# Mutating a minibinder against a PepSY domain-containing protein

The target was a PepSY domain-containing protein from Alphaproteobacteria.

Target sequence: MKVFATALLLFFAATGLASANCLSQAEARAVVASGQAQPLGAVAGQAGGEIIKAQLCRQGGGYVYVLSVLKNGQVTNVTVNANR

Starting binder sequence: SEAEDLVEYLLELMEEFAEGFMSVDEFLRLFGRALRRLRRRGLVSEEEARAIIERVRAEARGGRPPGPRIYRRIAILRQRARKFRPSNAMLAQ

Folding the sequences together gives this model.
Amino acid sequence: MKVFATALLLFFAATGLASANCLSQAEARAVVASGQAQPLGAVAGQAGGEIIKAQLCRQGGGYVYVLSVLKNGQVTNVTVNANR
Amino acid sequence: SEAEDLVEYLLELMEEFAEGFMSVDEFLRLFGRALRRLRRRGLVSEEEARAIIERVRAEARGGRPPGPRIYRRIAILRQRARKFRPSNAMLAQ
């Protein structure tokens, strides 16, 4: 019987590990203004390419920016630390 | 969509600059790059993009946060970007 290996592959493909608790723009502004996270301007230089989307997200007990970056004609996500 | 994401990113840059978290030079570089991408996507004409960046540059170099005129222009772009979402593409035909 060969079905047992398929279930494991589907679990990894779900990519639930990348599911971040991301804030709305208004929530992110409040978090940054209160000093709980670094402003985008402080970390934007870590993108390594052209930013086309930035989102502040909770990760563990802190914050990260998930940046969508255009590089070499492709869009990839770059996660940068936003902790103070 | 990418267009909607870019417009929201422009707004975020404007807020960061207004709060004093970003230098004039970094703001203009990032804002200009994102606006140029919107032009390449067809959301804004070359003339519109030039008018926006000239106003943004003048205000920023003058030490002022983005004003209502800039916010109004970006709101127009937001409306356009919403119209071109995949769910709206069928309605445009």
């Amino acid at each position: 019987m060969k079905v047992f290996a398929t279930a494991l592959l589907l679990f990894f493909a779900a990519t639930g590990l990348a599911s971040a608790n991301c804030l709305s723009q208004a929530e992110a502004r409040a978090v940054v203004a209160s000093g709980q996270a670094q402003p985008l301007g402080a970390v934007a230089g870590q993108a390594g390419g052209e930013i086309i989307k930035a989102q502040l997200c909770r990760q563990g007990g802190g914050y990260v920016y998930v940046l969508s970056v255009l590089k070499n004609g492709q869009v990839t996500n770059v996660t940068v630390n936003a902790n103070r | 969509s990418e267009a909607e994401d870019l417009v929201e990113y422009l707004l975020e840059l404007m807020e960061e600059f207004a709060e004093g978290f970003m230098s004039v030079d970094e703001f203009l570089r990032l804002f200009g790059r994102a606006l140029r991408r919107l032009r390449r996507r067809g959301l804004v004409s070359e003339e519109e993009a030039r008018a926006i960046i000239e106003r943004v540059r003048a205000e920023a170099r003058g030490g002022r946060p983005p004003g209502p005129r800039i916010y109004r222009r970006i709101a127009i772009l937001r409306q356009r970007a919403r119209k071109f979402r995949p769910s709206n593409a069928m309605l445009a035909q």

All structures and binding effects described here were predicted by a computer model, and none was measured.

## Round 1: F21→R and P68→E

All told, the F21→R, P68→E variant was predicted to bind far more weakly than the start. Binder F21, in a loop, had rested against target V32 and P39, while binder P68, in helix 4, had no consistent contact. The variant could not be placed reliably. A charged arginine plausibly suited that nonpolar patch poorly, although neither mutation was tested alone. The start remained the working design.

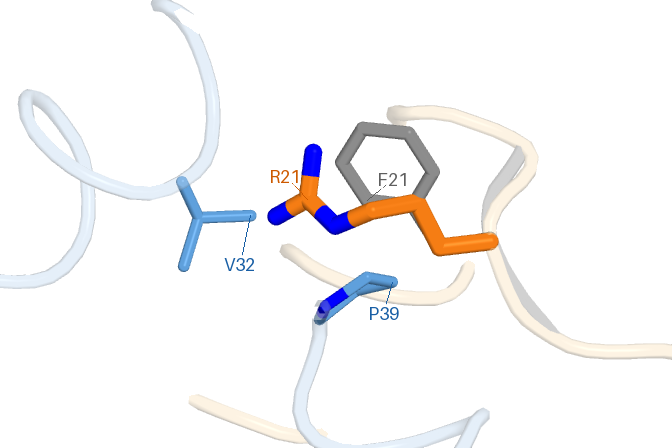
F21→R beside target V32 and P39, overlaid on the earlier pose, with the old side chain gray, the new one orange and target residues blue. In every panel, a dashed line is a polar contact in that particular model; the text follows the consensus of the predictions, so the two can differ.

## Round 2: R33→Y

R33→Y gave a far worse predicted binder and was dropped. In binder helix 2, R33 had lain against target E50; with tyrosine, the model found no convincing complex. A flexible, positive side chain may suit this acidic neighbor better than a neutral ring, even though no salt bridge had been seen.

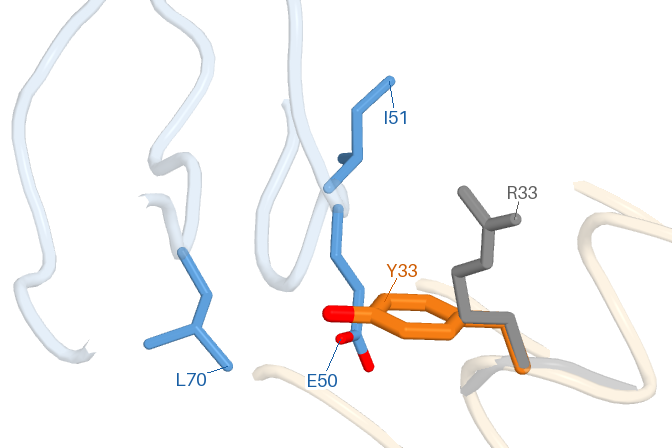
R33→Y overlaid on the earlier pose, near target E50, I51 and L70.

## Round 3: E15→A

Predicted affinity improved after E15→A, and this variant became the working design. In binder helix 1, E15 had pressed against target R29, which alanine only grazed. The contacts alone did not explain the gain. Alanine favors helices and avoids the cost of stripping water from a charged group, so either effect may have helped.

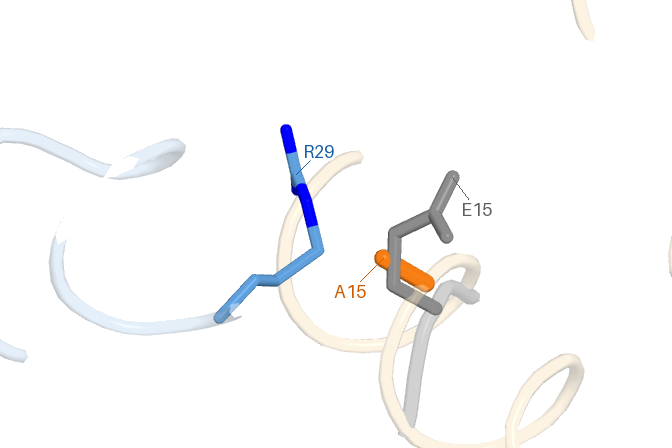
E15→A beside target R29.

## Round 4: E8→D and E12→F

Modelled engagement of the target waned with E8→D and E12→F, and the pair was set aside. In binder helix 1, position 8 kept its backbone hydrogen bond to target Q25. F12 touched target Q25, as E12 had, and also reached target L40. Elsewhere, binder R33 gained contact with target E50, but binder E16 lost its packing against target L40 and its hydrogen bond to the target G41 backbone. Those losses may have outweighed the added contacts.

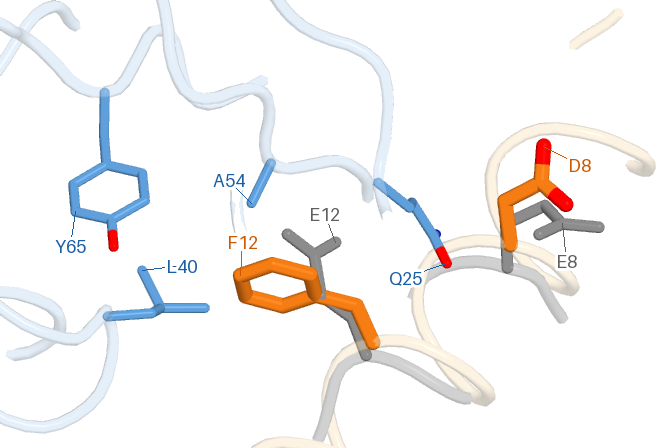
E12→F and E8→D with target Q25, L40, A54 and Y65.

## Round 5: E16→S and F21→R

The binder bearing E16→S and F21→R was expected to stick far less well than the working design. Binder E16, in helix 1, had nestled against target P39 and L40 and hydrogen-bonded to the target backbone at L40 and G41. Binder F21 had covered target V32 and P39. No dependable pose remained. Serine was perhaps too short for those bonds, and arginine too polar for that patch. Neither was kept.

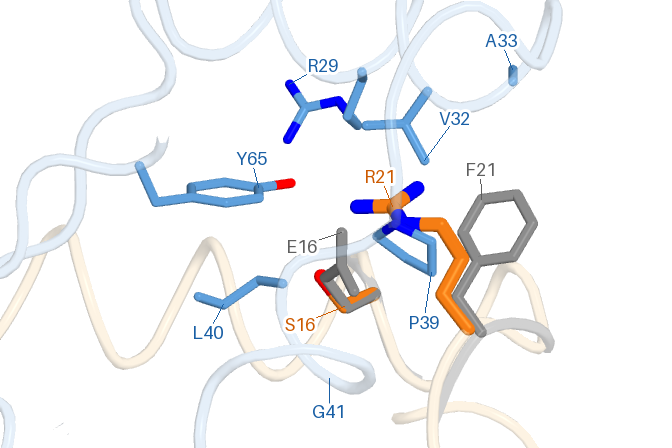
F21→R and E16→S overlaid on the earlier pose, near target V32, P39, L40 and G41.

## Round 6: L6→F and R82→L

For L6→F with R82→L, the model expected binding to fall sharply, and both were discarded. Binder L6, in helix 1, had met target I52, whereas binder R82, in helix 4, had no regular target partner. The variant's placement was uncertain. Phenylalanine is hydrophobic like leucine, but its larger, flat ring may have fitted badly; an indirect effect of R82→L was also possible.

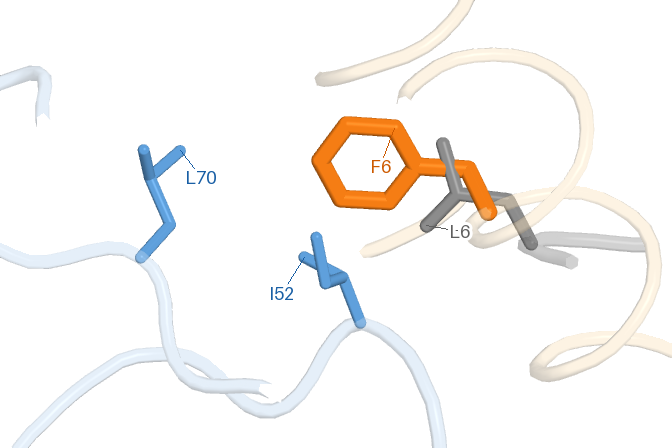
L6→F near target I52 and L70.

## Round 7: R37→F

Overall, the R37→F variant was predicted to bind much more weakly, so arginine stayed. In binder helix 2, R37 had leaned on target L70. Phenylalanine kept that contact and added target I52, while binder E2 lost its own contact with that isoleucine. The ring may have displaced a useful neighbor, or the missing positive charge may have mattered near target E50.

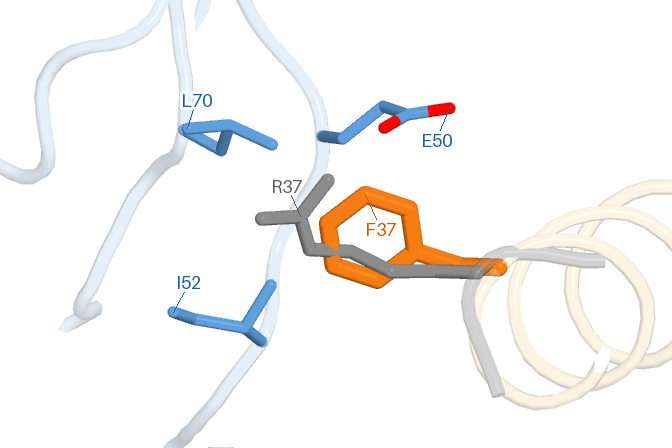
R37→F with target E50, I52 and L70.

## Round 8: E16→P

E16→P made a much worse binder in the model and was rejected. Where binder E16 had held target P39, L40 and G41, proline left no trustworthy arrangement. Its side chain cannot accept hydrogen bonds from backbone NH groups as a carboxylate can, and it tends to disrupt helices. Either property could account for the loss.

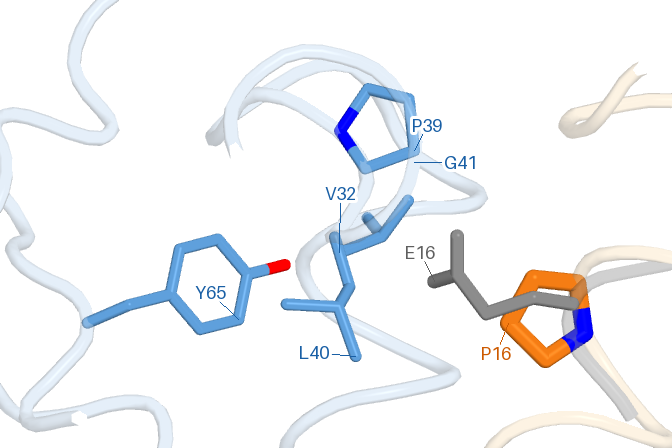
E16→P overlaid on the earlier pose, near target P39, L40 and G41.

## Round 9: Y9→W and R85→K

Computed affinity was greatly reduced after Y9→W and R85→K, and neither was retained. Binder Y9, in helix 1, had sat against target strand residues I51 and A54, while binder R85, in a loop, made no lasting contact. The model could not settle on a complex. Tryptophan may have been too bulky for the site, though the accompanying mutation left that unproven.

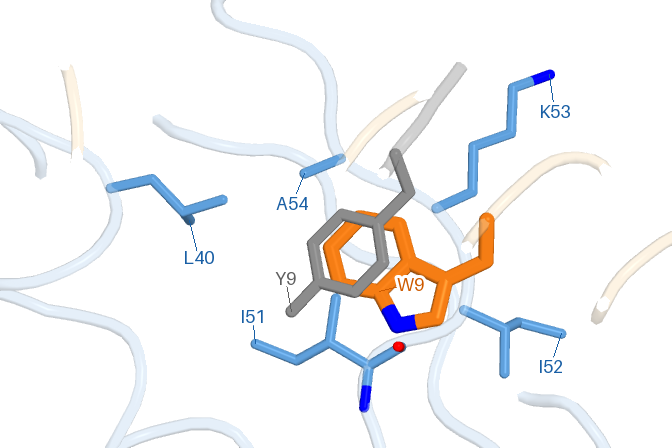
Y9→W among target L40, I51, I52, K53 and A54.

## Round 10: L6→Y and F21→V

Predicted engagement waned steeply with L6→Y and F21→V, leaving the working design unchanged. Binder L6 had touched target I52, and binder F21 target V32 and P39; the variant had no credible pose. Tyrosine might have crowded the first site, and valine might have underfilled the second. Their separate contributions could not be told apart.

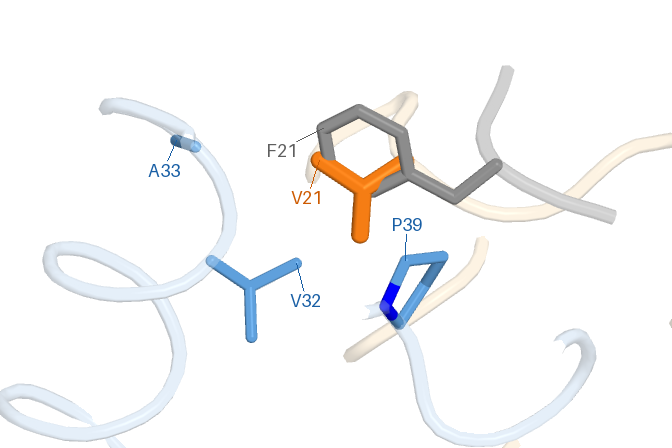
F21→V beside target V32, A33 and P39.

## Round 11: Y9→M

The binder carrying Y9→M was predicted to hold the target far less well than the working design and was not kept. Tyrosine had covered target I51 and A54, but methionine yielded no reliable complex. This single mutation showed that binder position 9 mattered in its own right. A flexible hydrophobic chain apparently could not replace the broad, rigid ring.

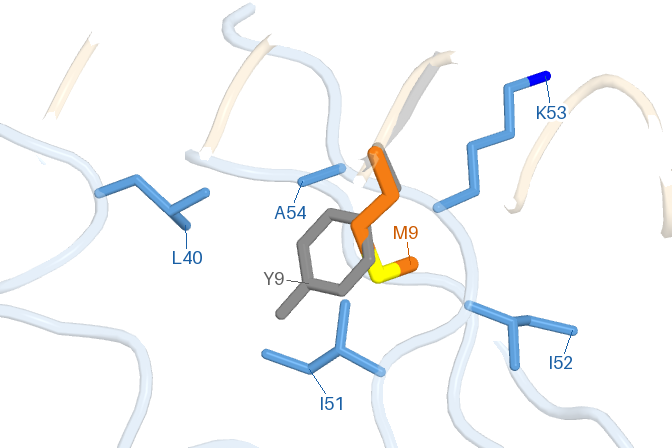
Y9→M overlaid on the earlier pose, near target I51, I52 and A54.

## Round 12: L6→M and Y9→M

With L6→M and Y9→M, the model expected a large fall in binding, and the pair was dropped. The original binder residues had together contacted target I51, I52 and A54, whereas the variant could not be positioned with confidence. Since Y9→M alone had already done comparable damage, this round showed only that L6→M did not rescue it.

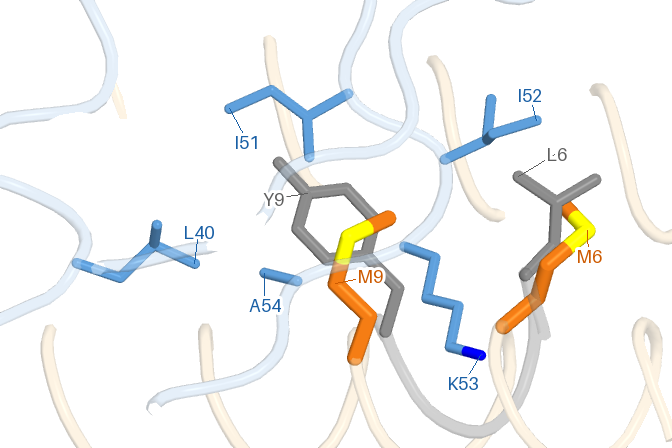
Y9→M and L6→M with target L40, I51, I52, K53 and A54.

## Round 13: R37→M

On balance, the R37→M variant bound far more weakly in the prediction and was discarded. Methionine kept arginine's contact with target L70 and added target E50 and I52; binder R33 also gained contact with that glutamate. However, binder E16 lost its hydrogen bonds to the target backbone at L40 and G41. Extra local packing may have shifted the binder at their expense. As with R37→F, loss of the positive charge was another possible cause.

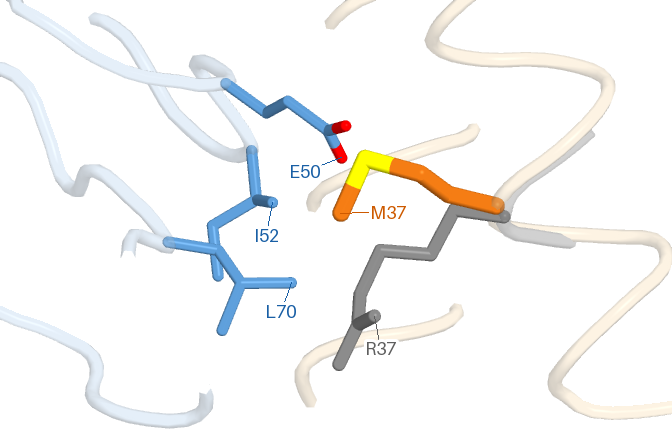
R37→M beside target E50, I52 and L70.

## Round 14: Y9→K and R82→K

Y9→K with R82→K produced a far poorer predicted binder, and neither went forward. Of the original binder residues, only Y9 had steadily touched the target, at I51 and A54. No clear binding mode emerged afterward. Replacing a ring with a charged chain on that nonpolar surface seemed the likelier problem, although it was not isolated.

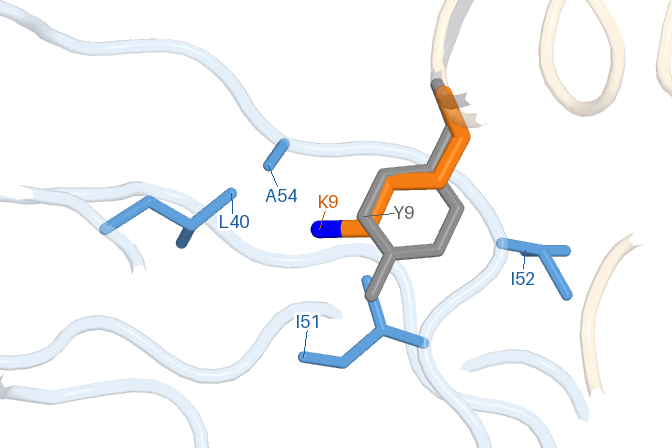
Y9→K overlaid on the earlier pose, near target L40, I51, I52 and A54.

## Round 15: E16→I and E26→Q

Modelled affinity dropped heavily after E16→I and E26→Q, so both glutamates stayed. Binder E16 had hydrogen-bonded to target L40 and G41, while binder E26, in helix 2, had only skimmed target G41, A44 and G45. The variant's pose was unresolved. Like proline, isoleucine offers no side-chain hydrogen bonds, a plausible explanation that did not exclude a role for E26→Q.

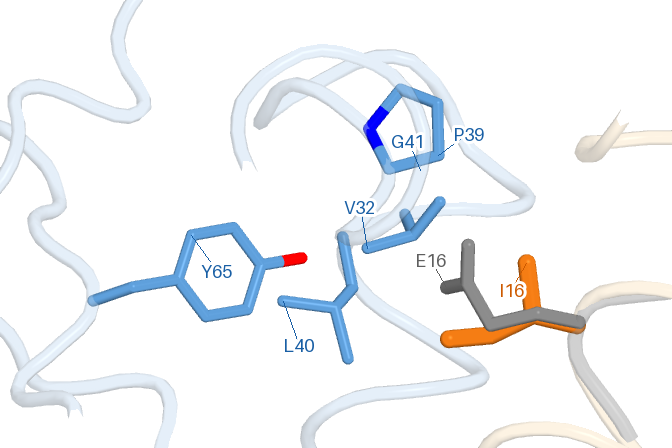
E16→I overlaid on the earlier pose, near target P39, L40 and G41.

## Round 16: L11→F and L30→F

The binder with L11→F and L30→F was expected to stick much worse than the working design and was set aside. Binder L11, in helix 1, had brushed target Q25, and binder L30, in helix 2, had just reached target A44. With both rings present, the model gave no firm placement. Such light contacts explained little; the added bulk may have disturbed the binder's own packing.

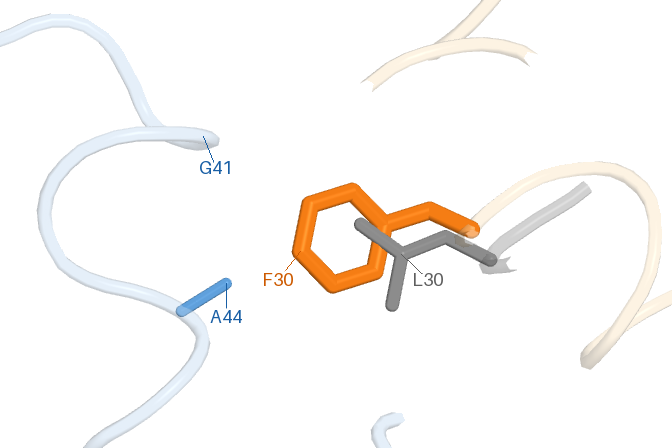
L30→F near target G41 and A44.

## Round 17: E12→F and L30→R

For E12→F with L30→R, the model expected binding to rise greatly, and both joined the working design. Binder E12 had simply rested on target Q25; F12 kept that contact, added a backbone hydrogen bond to it, and packed against target L40. Binder R30 lightly touched target A44, as leucine had, and also target G45 and I51. Binder E8 gained a further hydrogen bond to target Q25, and binder R33 met target E50. Binder E2 and R37 lost contact with target I52 and L70, respectively.

The ring plausibly gave target L40 a good nonpolar partner. Yet E12→F had also appeared in the poorer variant of round 4, where it came with E8→D and binder E16 lost contacts. Context evidently mattered, and the credit belonged to the pair.

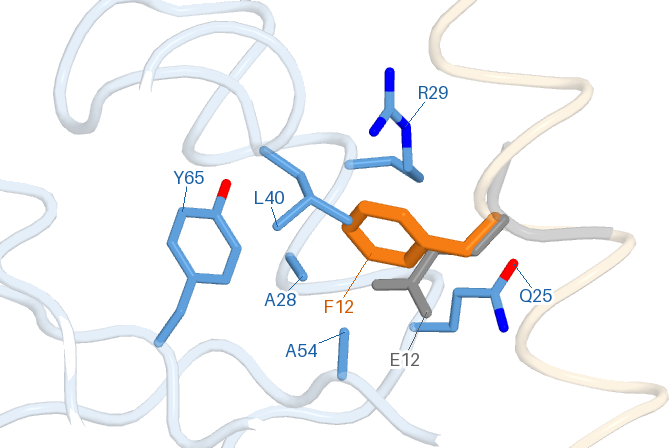
E12→F among target Q25, A28, R29, L40, A54 and Y65.

## The final design

The best design combined E12→F, E15→A and L30→R. Its interface was modelled with confidence, and it was predicted to bind far better than the start.

Final sequence: SEAEDLVEYLLFLMAEFAEGFMSVDEFLRRFGRALRRLRRRGLVSEEEARAIIERVRAEARGGRPPGPRIYRRIAILRQRARKFRPSNAMLAQ

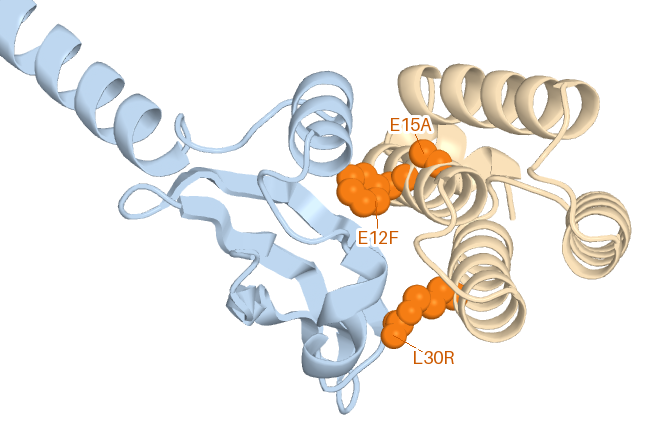
The whole final complex, with the target pale blue, the binder pale orange and the side chains from E12→F, E15→A and L30→R as orange spheres.

## What this target wanted from a binder

The predictions favored an interface carried mainly by binder helix 1. Along the target's strand, acidic binder D5 formed a salt bridge with target K53, aliphatic binder L6 met target I52, and the ring of binder Y9 covered target I51, I52 and A54. Farther along, binder E8 hydrogen-bonded to target Q25, aromatic binder F12 spanned target Q25 and L40, and small binder A15 fitted against target R29.

Glutamate was favored at binder position 16, where it bonded to the target backbone at L40 and G41 and, in the final complex, formed a salt bridge with target R29. Nearby, binder F21 supplied a hydrophobic ring for target V32 and P39. Binder helix 2 fared best with arginines: R33 against target E50, R30 in company with F12, and R37, although its contact was absent at the end.

The predictions argued most directly against methionine at binder position 9, proline at 16, tyrosine at 33, and phenylalanine or methionine at 37. Paired mutations also cautioned, less conclusively, against replacing binder L6 or F21, other substitutions at 9 and 16, shortening E8, and adding rings at 11 and 30. Extra packing was not favored when it came with the loss of hydrogen bonds between binder E16 and the target backbone.